Designing a minibinder against a Fagaceae cystatin domain

The target was a cystatin domain-containing protein from Fagaceae, the beech and oak family.

Target sequence: MKALNCFYLLSLLTLSLYATAMGGTGVFLDKGGWQPIRDVKDPFIQTLGWISVTQHNKRTGPPLSFVEVFKADIRKDKGTYYRVDLTAKDRLVSKKYQAIILELEEGLDLMSFTPLGR

Starting binder, 91 residues: EEEEEEEEEEEESLEEYLEVAEEAFDNFLKWAEEYEEEEEDEEPEEYYRYRFMRYFELFVRDFVKDKKDQPQLVKFAEKKFDEYMEKLKKQ

Structure prediction before any mutation:
């Protein structure tokens, strides 16, 4: 091992991969298989919320305008499921929705998109 | 003489897909900038590029039915990141 730069670069790559893998981590004895995602303001969680509304709009009538994700959970069970609670505008009225998205190697599937009450 | 009924189906055009791709990129940048301001943590720009492009490619594969259009949307998003990164180097 004569390449000190090689070890340094490998360490940087390992740290980068580790940081990527640590997104949304938690040790949790769940009550339905869901673990809360601590940082819902993470731009990737917001992106998932936007994707959910965009896919929903493609399937349904009047389009919703995405506002934000305010709660999210993750579940690993034959794929990776995301459950996001989001606000979107139905015309001029802000409403809350819950989307469940399945992440697979080949795509993101919107499994459900349902109102959260009011 | 054969009477042809021109079926005018409004299929989603590449231009409409590109508008969606641009919105996705612009929203992501806005959320990333807001996030870094709130948390006072900075991640390398290549990390944001990698993660966004991963989810965007997965989204495109499900959202865009015509496989011929998918690479063009991915190239569009990559170009937007290249332009953004060039702007950062000039600051």
């Amino acid at each position: 091992m004569k390449a000190l730069n090689c070890f340094y670069l490998l360490s940087l790559l390992t740290l980068s991969l580790y940081a990527t893998a640590m997104g949304g981590t938690g040790v949790f004895l769940d009550k339905g298989g869901w673990q809360p995602i601590r940082d819902v303001k993470d731009p990737f969680i917001q992106t998932l919320g936007w994707i959910s509304v965009t896919q929903h709009n493609k399937r349904t009538g009047p389009p919703l305008s995405f506002v934000e994700v305010f709660k999210a959970d993750i579940r690993k069970d034959k794929g990776t499921y995301y459950r996001v609670d989001l606000t979107a505008k139905d015309r001029l009225v802000s409403k809350k929705y819950q989307a469940i998205i399945l992440e697979l190697e080949e795509g993101l599937d919107l499994m459900s998109f349902t109102p959260l009450g009011r | 003489e054969e009477e042809e009924e021109e079926e005018e189906e409004e299929e989603e055009s590449l231009e409409e897909y590109l508008e969606v791709a641009e919105e996705a990129f612009d929203n992501f940048l806005k959320w990333a900038e807001e996030y870094e301001e709130e948390e006072e943590d900075e991640e390398p720009e290549e990390y944001y590029r990698y993660r966004f492009m991963r989810y965007f490619e997965l989204f495109v594969r499900d959202f865009v039915k015509d496989k011929k259009d998918q690479p063009q949307l991915v190239k569009f998003a990559e170009k937007k990141f290249d332009e953004y990164m060039e702007k950062l180097k000039k600051q």

The site lay along a target helix bearing Pro43, Phe44, Trp50 and Ile51, with an acidic loop at one end and an acidic stretch from Glu103 to Asp109 alongside. Two binder helices faced it, and every mutation was made in the binder. All structures and binding effects here were computed, not measured.

Following Val20Tyr + Trp31Leu + Tyr47Ile, the predicted complex was far less stable than the starting one. Val20 had rested on the target's Trp50, Tyr47 on its Phe44, and Trp31 across its Pro43, Gln46, Thr47, Trp50 and Phe66. Leucine probably could not cover that broad patch, but the mutant had no reliable pose, and no single mutation could be blamed.

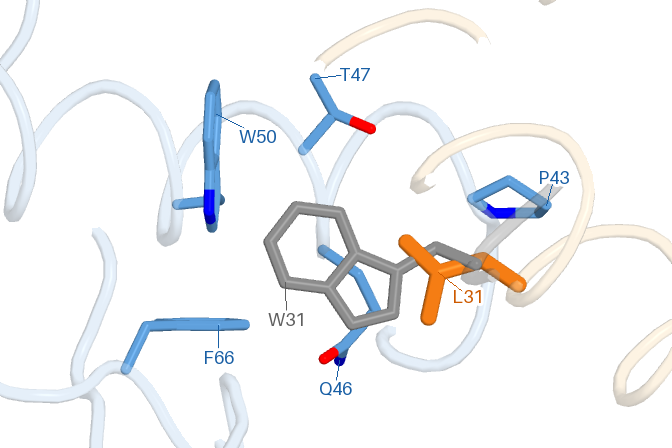
Trp31Leu beside the target's Pro43, Thr47 and Trp50, with the old side chain gray, the new one orange and target residues blue. Throughout, dashed lines are the polar contacts of just the one model drawn; the text follows the consensus of the predictions, so the two can differ.

My read on Glu23Tyr + Arg51Leu + Leu58Tyr was a large probable loss in affinity. Glu23 had hydrogen-bonded to the target's Trp50, Arg51 had formed a salt bridge with its Asp42, and Leu58 had nestled against its Glu103, Gly107 and Leu108. Lost charge pairing or added bulk might explain why no dependable placement emerged.

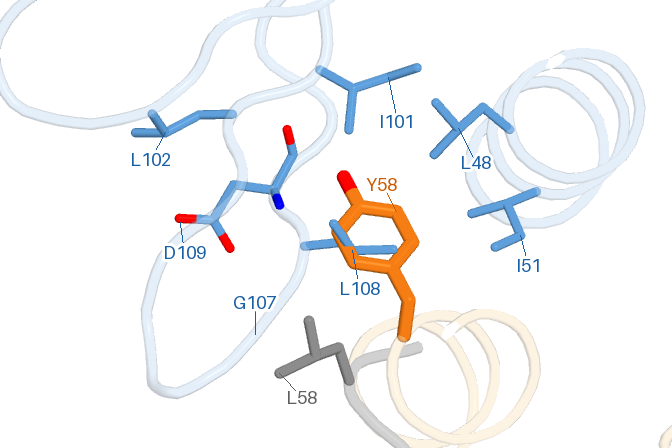
Leu58Tyr, laid onto the earlier pose, near the target's Ile51, Gly107 and Leu108.

For predicted binding, Asp62Gly was harmful. Asp62 had hydrogen-bonded to the target's Gln55, though it sat near the like-charged Asp109. Glycine only grazed the surface, and the binder's Glu23 and Phe59 lost contacts too. Removing the repulsion apparently did not make up for losing a side chain, and glycine can also loosen a helix.

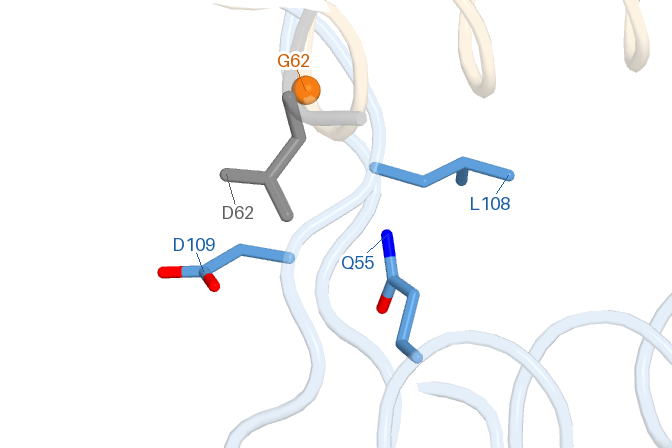
Asp62Gly with the target's Gln55, Leu108 and Asp109.

With Asn27His + Tyr47Met + Phe59Leu, the modelled complex became much less stable, and its arrangement was uncertain. Asn27 had only brushed the target's Trp50 and Tyr47 had leaned on its Phe44, while Phe59 had spanned its Trp50, Ile51, Thr54 and Gln55. Giving up two aromatic rings may have thinned the interface.

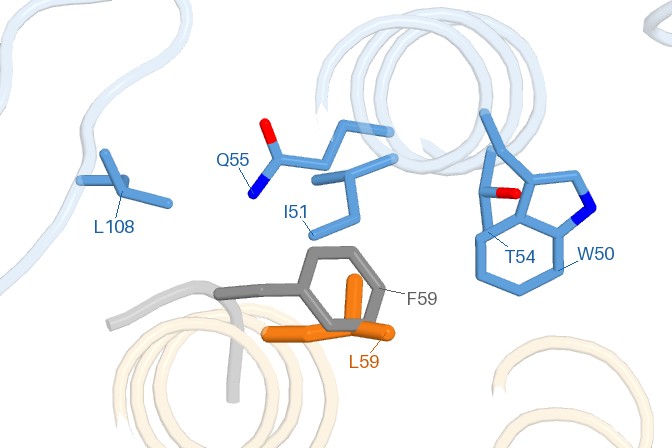
Phe59Leu among the target's Trp50, Ile51, Thr54 and Gln55.

I read Tyr35Lys as a probable steep drop in affinity. Tyr35 had hydrogen-bonded to the target's Asp39 and lain against its Lys41, Asp42 and Pro43. Lysine might seem suited to those aspartates, yet the binder no longer docked convincingly, suggesting that the ring and hydroxyl offered more than a charge could.

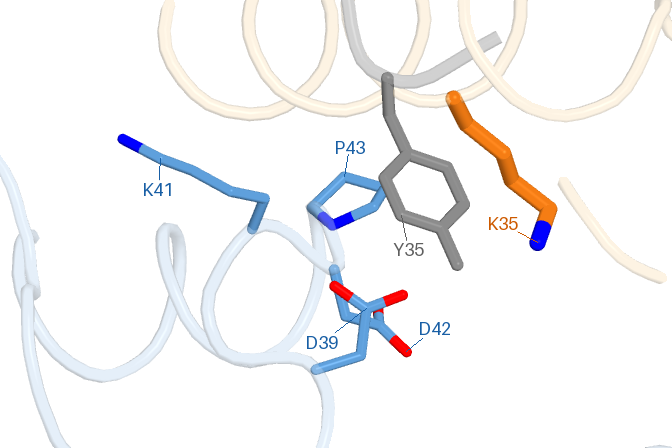
Tyr35Lys, laid onto the earlier pose, by the target's Asp39, Lys41, Asp42 and Pro43.

Phe59Leu on its own was very harmful to predicted binding. Of the target residues that phenylalanine had covered, leucine kept only Ile51. Hydrogen bonds from the binder's Glu23, Tyr55 and Arg61 also disappeared. Being hydrophobic was evidently not enough here, and the ring seemed to help seat both helices.

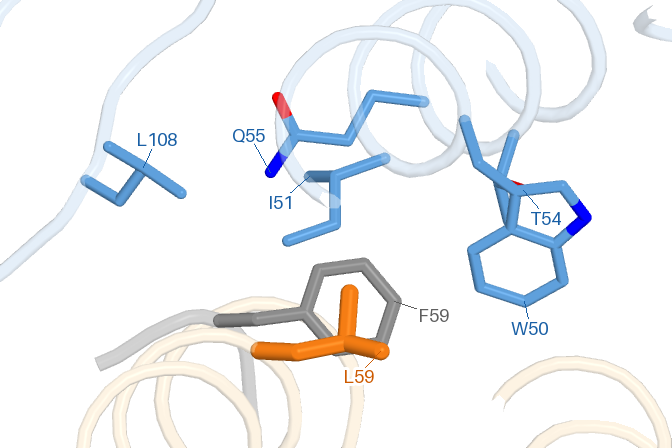
Phe59Leu facing the target's Trp50, Ile51, Thr54 and Gln55.

Following Glu23Asp, the computed complex was about equally stable. The shorter acid still touched the target's Trp50 but lost the hydrogen bond. The binder's Trp31 shifted from the target's Thr47, Trp50 and Phe66 toward its Glu68, while binder Asn27 settled against Trp50 and Phe66, perhaps compensating. The starting design remained the current lead.

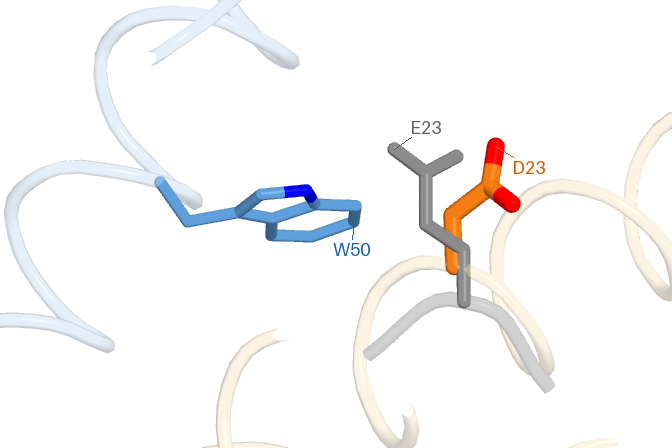
Glu23Asp next to the target's Trp50.

My verdict on Val20Glu was that it probably cost a great deal of affinity. Valine had given the target's Trp50 a small nonpolar neighbor, and with glutamate no trustworthy pose was found. A likely reason was the cost of pressing a water-loving carboxylate against that ring.

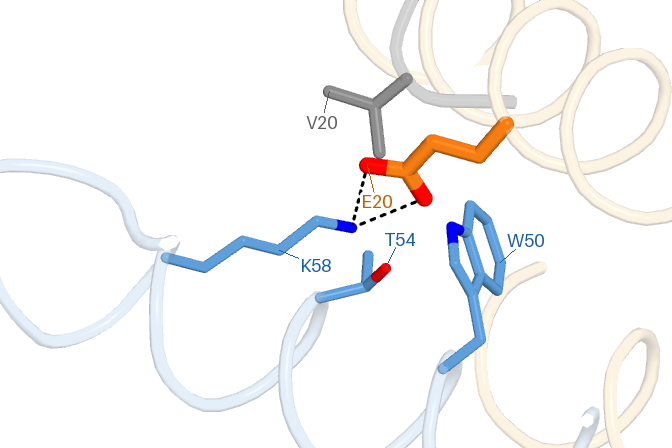
Val20Glu near the target's Trp50, Thr54 and Lys58.

For modelled binding, Glu23Tyr + Tyr47Phe + Tyr55Asp was severely damaging and left the docking unresolved. Besides changing the neighbors of the target's Trp50 and Phe44, it removed Tyr55, which had touched the target's Phe44 and Leu48 and hydrogen-bonded to its Tyr82. Aspartate seemed a poor match for that greasy patch, although its effect was not isolated.

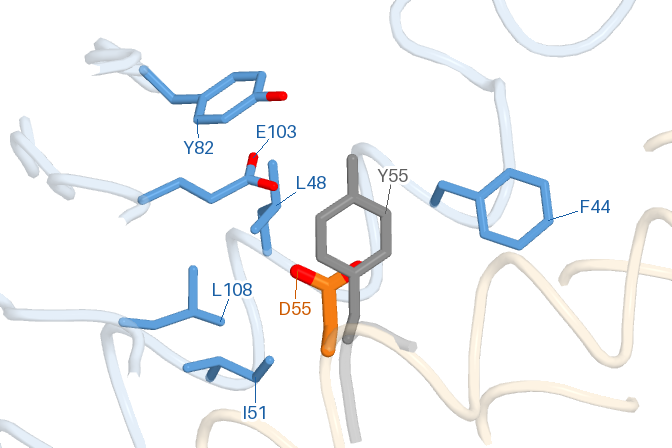
Tyr55Asp, laid onto the earlier pose, near the target's Phe44, Leu48 and Tyr82.

After Phe28Leu + Arg51Glu + Leu58Met, the predicted complex was far less stable, with no well-defined pose. Phe28 had covered the target's Pro43 and Phe44, and Leu58 had fitted beside its Leu108. Arg51Glu put an acid where a salt bridge to the target's Asp42 had been, so repulsion was one plausible contributor.

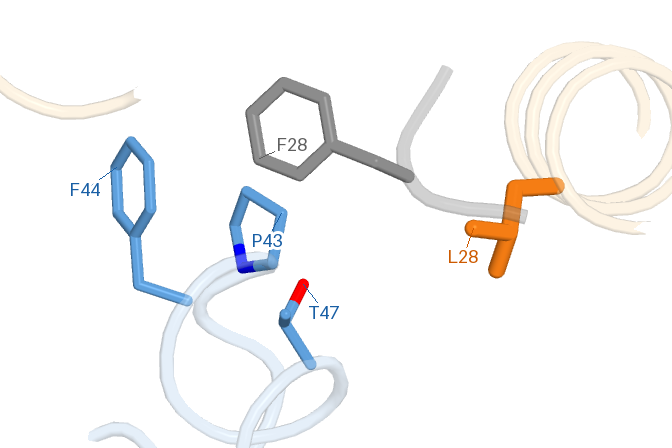
Phe28Leu, laid onto the earlier pose, beside the target's Pro43, Phe44 and Thr47.

My read on Ala24Met + Pro44Ser + Arg54Tyr was a probable gain in affinity. Alanine had touched only the target's Trp50, whereas the longer methionine also reached its Ile51. Tyr54 replaced a salt bridge to the target's Glu103 with a hydrogen bond, and binder loop position 44 made no lasting contact before or after. The binder's Phe28 and Tyr48 let go of the target's Phe44, and its Phe59 of the target's Gln55. Methionine's nonpolar reach may have helped, but the credit belonged to the set, which became the current lead.

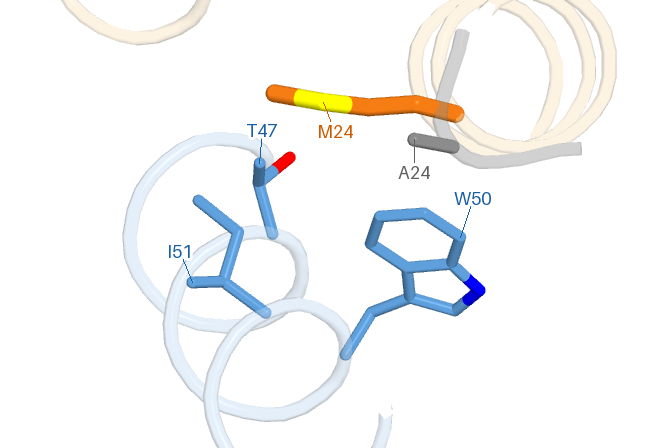
Ala24Met against the target's Thr47, Trp50 and Ile51.

On this new background, Tyr35Lys was again very harmful to predicted binding. Without tyrosine's hydrogen bond to the target's Asp39 and its packing along that loop, the binder had no credible placement. The carried-forward mutations apparently could not replace this anchor.

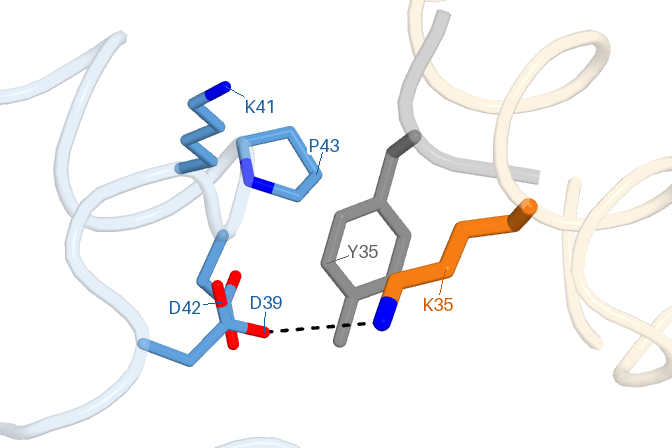
Tyr35Lys with the target's Asp39, Lys41, Asp42 and Pro43.

Following Asp62Lys, the modelled complex was more stable. Aspartate's hydrogen bond to the target's Gln55 was gone, but lysine stretched along the target's Glu106, Gly107 and Leu108 and formed a salt bridge with its Asp109. Turning repulsion into attraction, with a long side chain to pack, probably explained the gain. This mutant became the current lead.

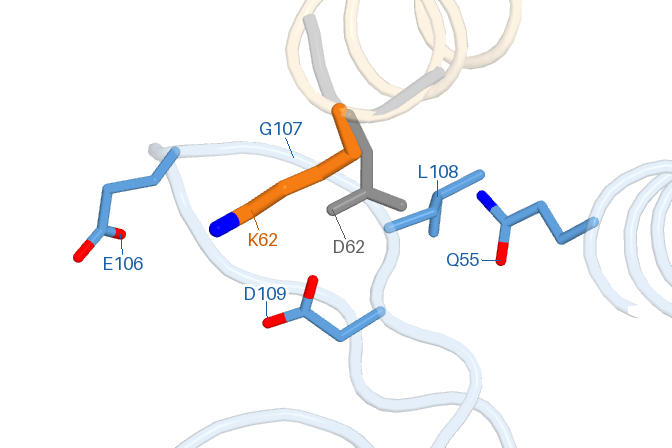
Asp62Lys alongside the target's Gln55 and Glu106 through Asp109.

Ala32Val, as I read it, probably made no real difference to affinity. Both side chains touched only the target's Pro43, so the extra bulk seemed to be tolerated without finding a new partner. It was not kept.

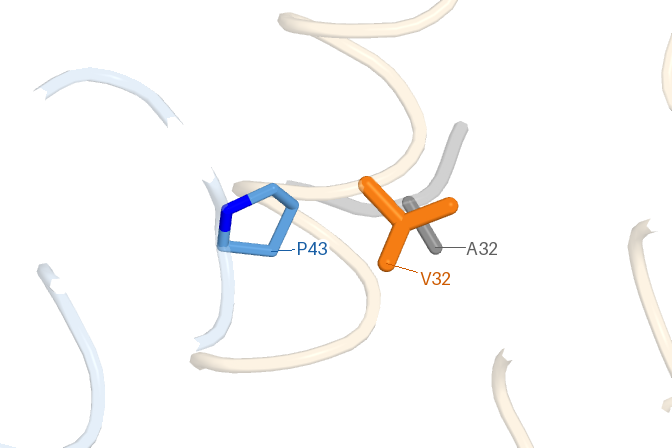
Ala32Val by the target's Pro43, with the old binder laid onto the new pose.

For computed binding, Leu58Tyr alone was strongly harmful. Leu58 had sat against the target's Glu103, Gly107 and Leu108, close enough for a backbone-to-backbone hydrogen bond with Leu108. The mutant lacked a reliable pose, and I inferred that the larger, rigid ring did not fit so close an approach.

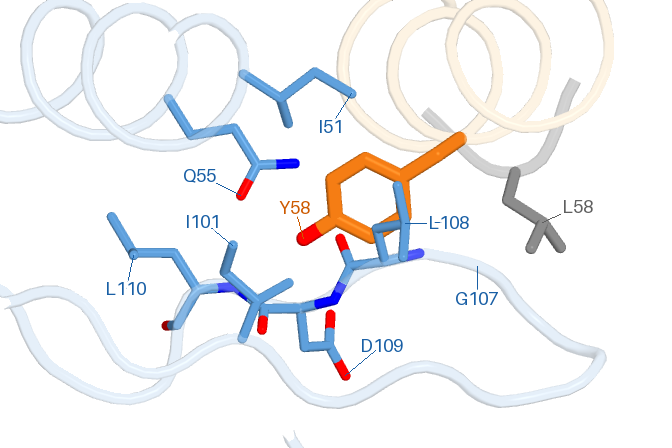
Leu58Tyr, laid onto the earlier pose, near the target's Ile51, Gly107, Leu108 and Leu110.

Following Glu6Asp, the predicted complex was about as stable as before. Neither acid made steady contact with the target, so shortening the side chain presumably left the interface alone. The current lead stayed unchanged.

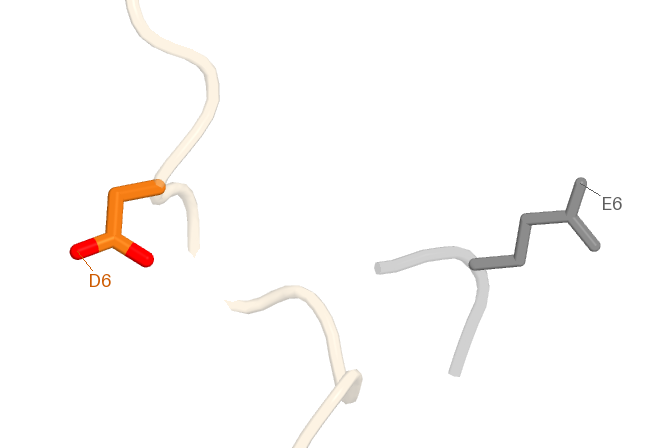
Glu6Asp, with the old binder laid onto the new pose and no target residue close enough to draw.

My read on Lys62Tyr was a probable loss in affinity. Tyrosine touched the target's Gln55, Gly107, Leu108 and Asp109 and hydrogen-bonded to its Arg59, but gave up the salt bridge to Asp109. Beside this acidic stretch, positive charge appeared to be worth more than a neutral ring.

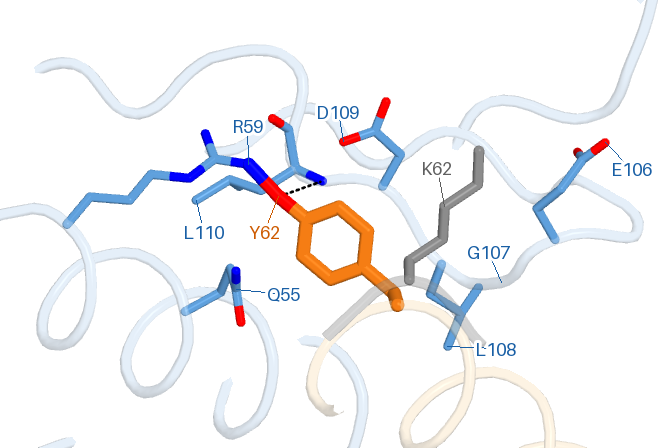
Lys62Tyr near the target's Gln55, Arg59 and Asp109, with the old binder laid onto the new pose.

The best design overall carried Ala24Met + Pro44Ser + Arg54Tyr + Asp62Lys. It was predicted to bind better than the starting design, with a confidently modelled interface.

Final binder: EEEEEEEEEEEESLEEYLEVAEEMFDNFLKWAEEYEEEEEDEESEEYYRYRFMYYFELFVRKFVKDKKDQPQLVKFAEKKFDEYMEKLKKQ

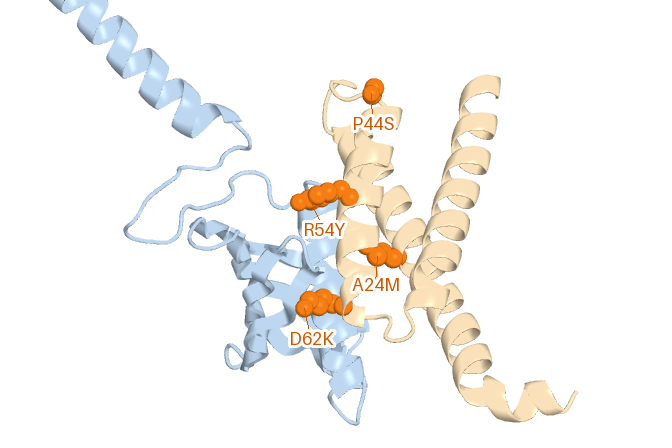
The whole final complex, with the target pale blue, the binder pale orange and the side chains that differ from the start as orange spheres.

So what did this target want? Along its helix, the predictions favored nonpolar cover for Trp50 and Ile51, supplied by the binder's Val20, Met24 and aromatic Phe59. At its Asp39 loop, they favored a ring that could also hydrogen-bond, as binder Tyr35 did. Beside its Leu108 and Asp109, they favored the compact leucine at binder position 58 and a long, positive lysine at 62.

The binder's Trp31, Arg51 and Tyr55 also carried the modelled interface, offering a broad ring, a charge partner for the target's Asp42 and a hydrogen bond to its Tyr82. Like Met24 and Tyr54, however, they were only changed in groups, so their individual worth remained uncertain.

Conservative swaps at binder positions 6, 23 and 32 made little predicted difference. The predictions argued against glutamate at 20, lysine at 35, tyrosine at 58 and shrinking the ring at 59 to leucine. At 62, they favored lysine over aspartate or tyrosine, and glycine fell below even the original acid.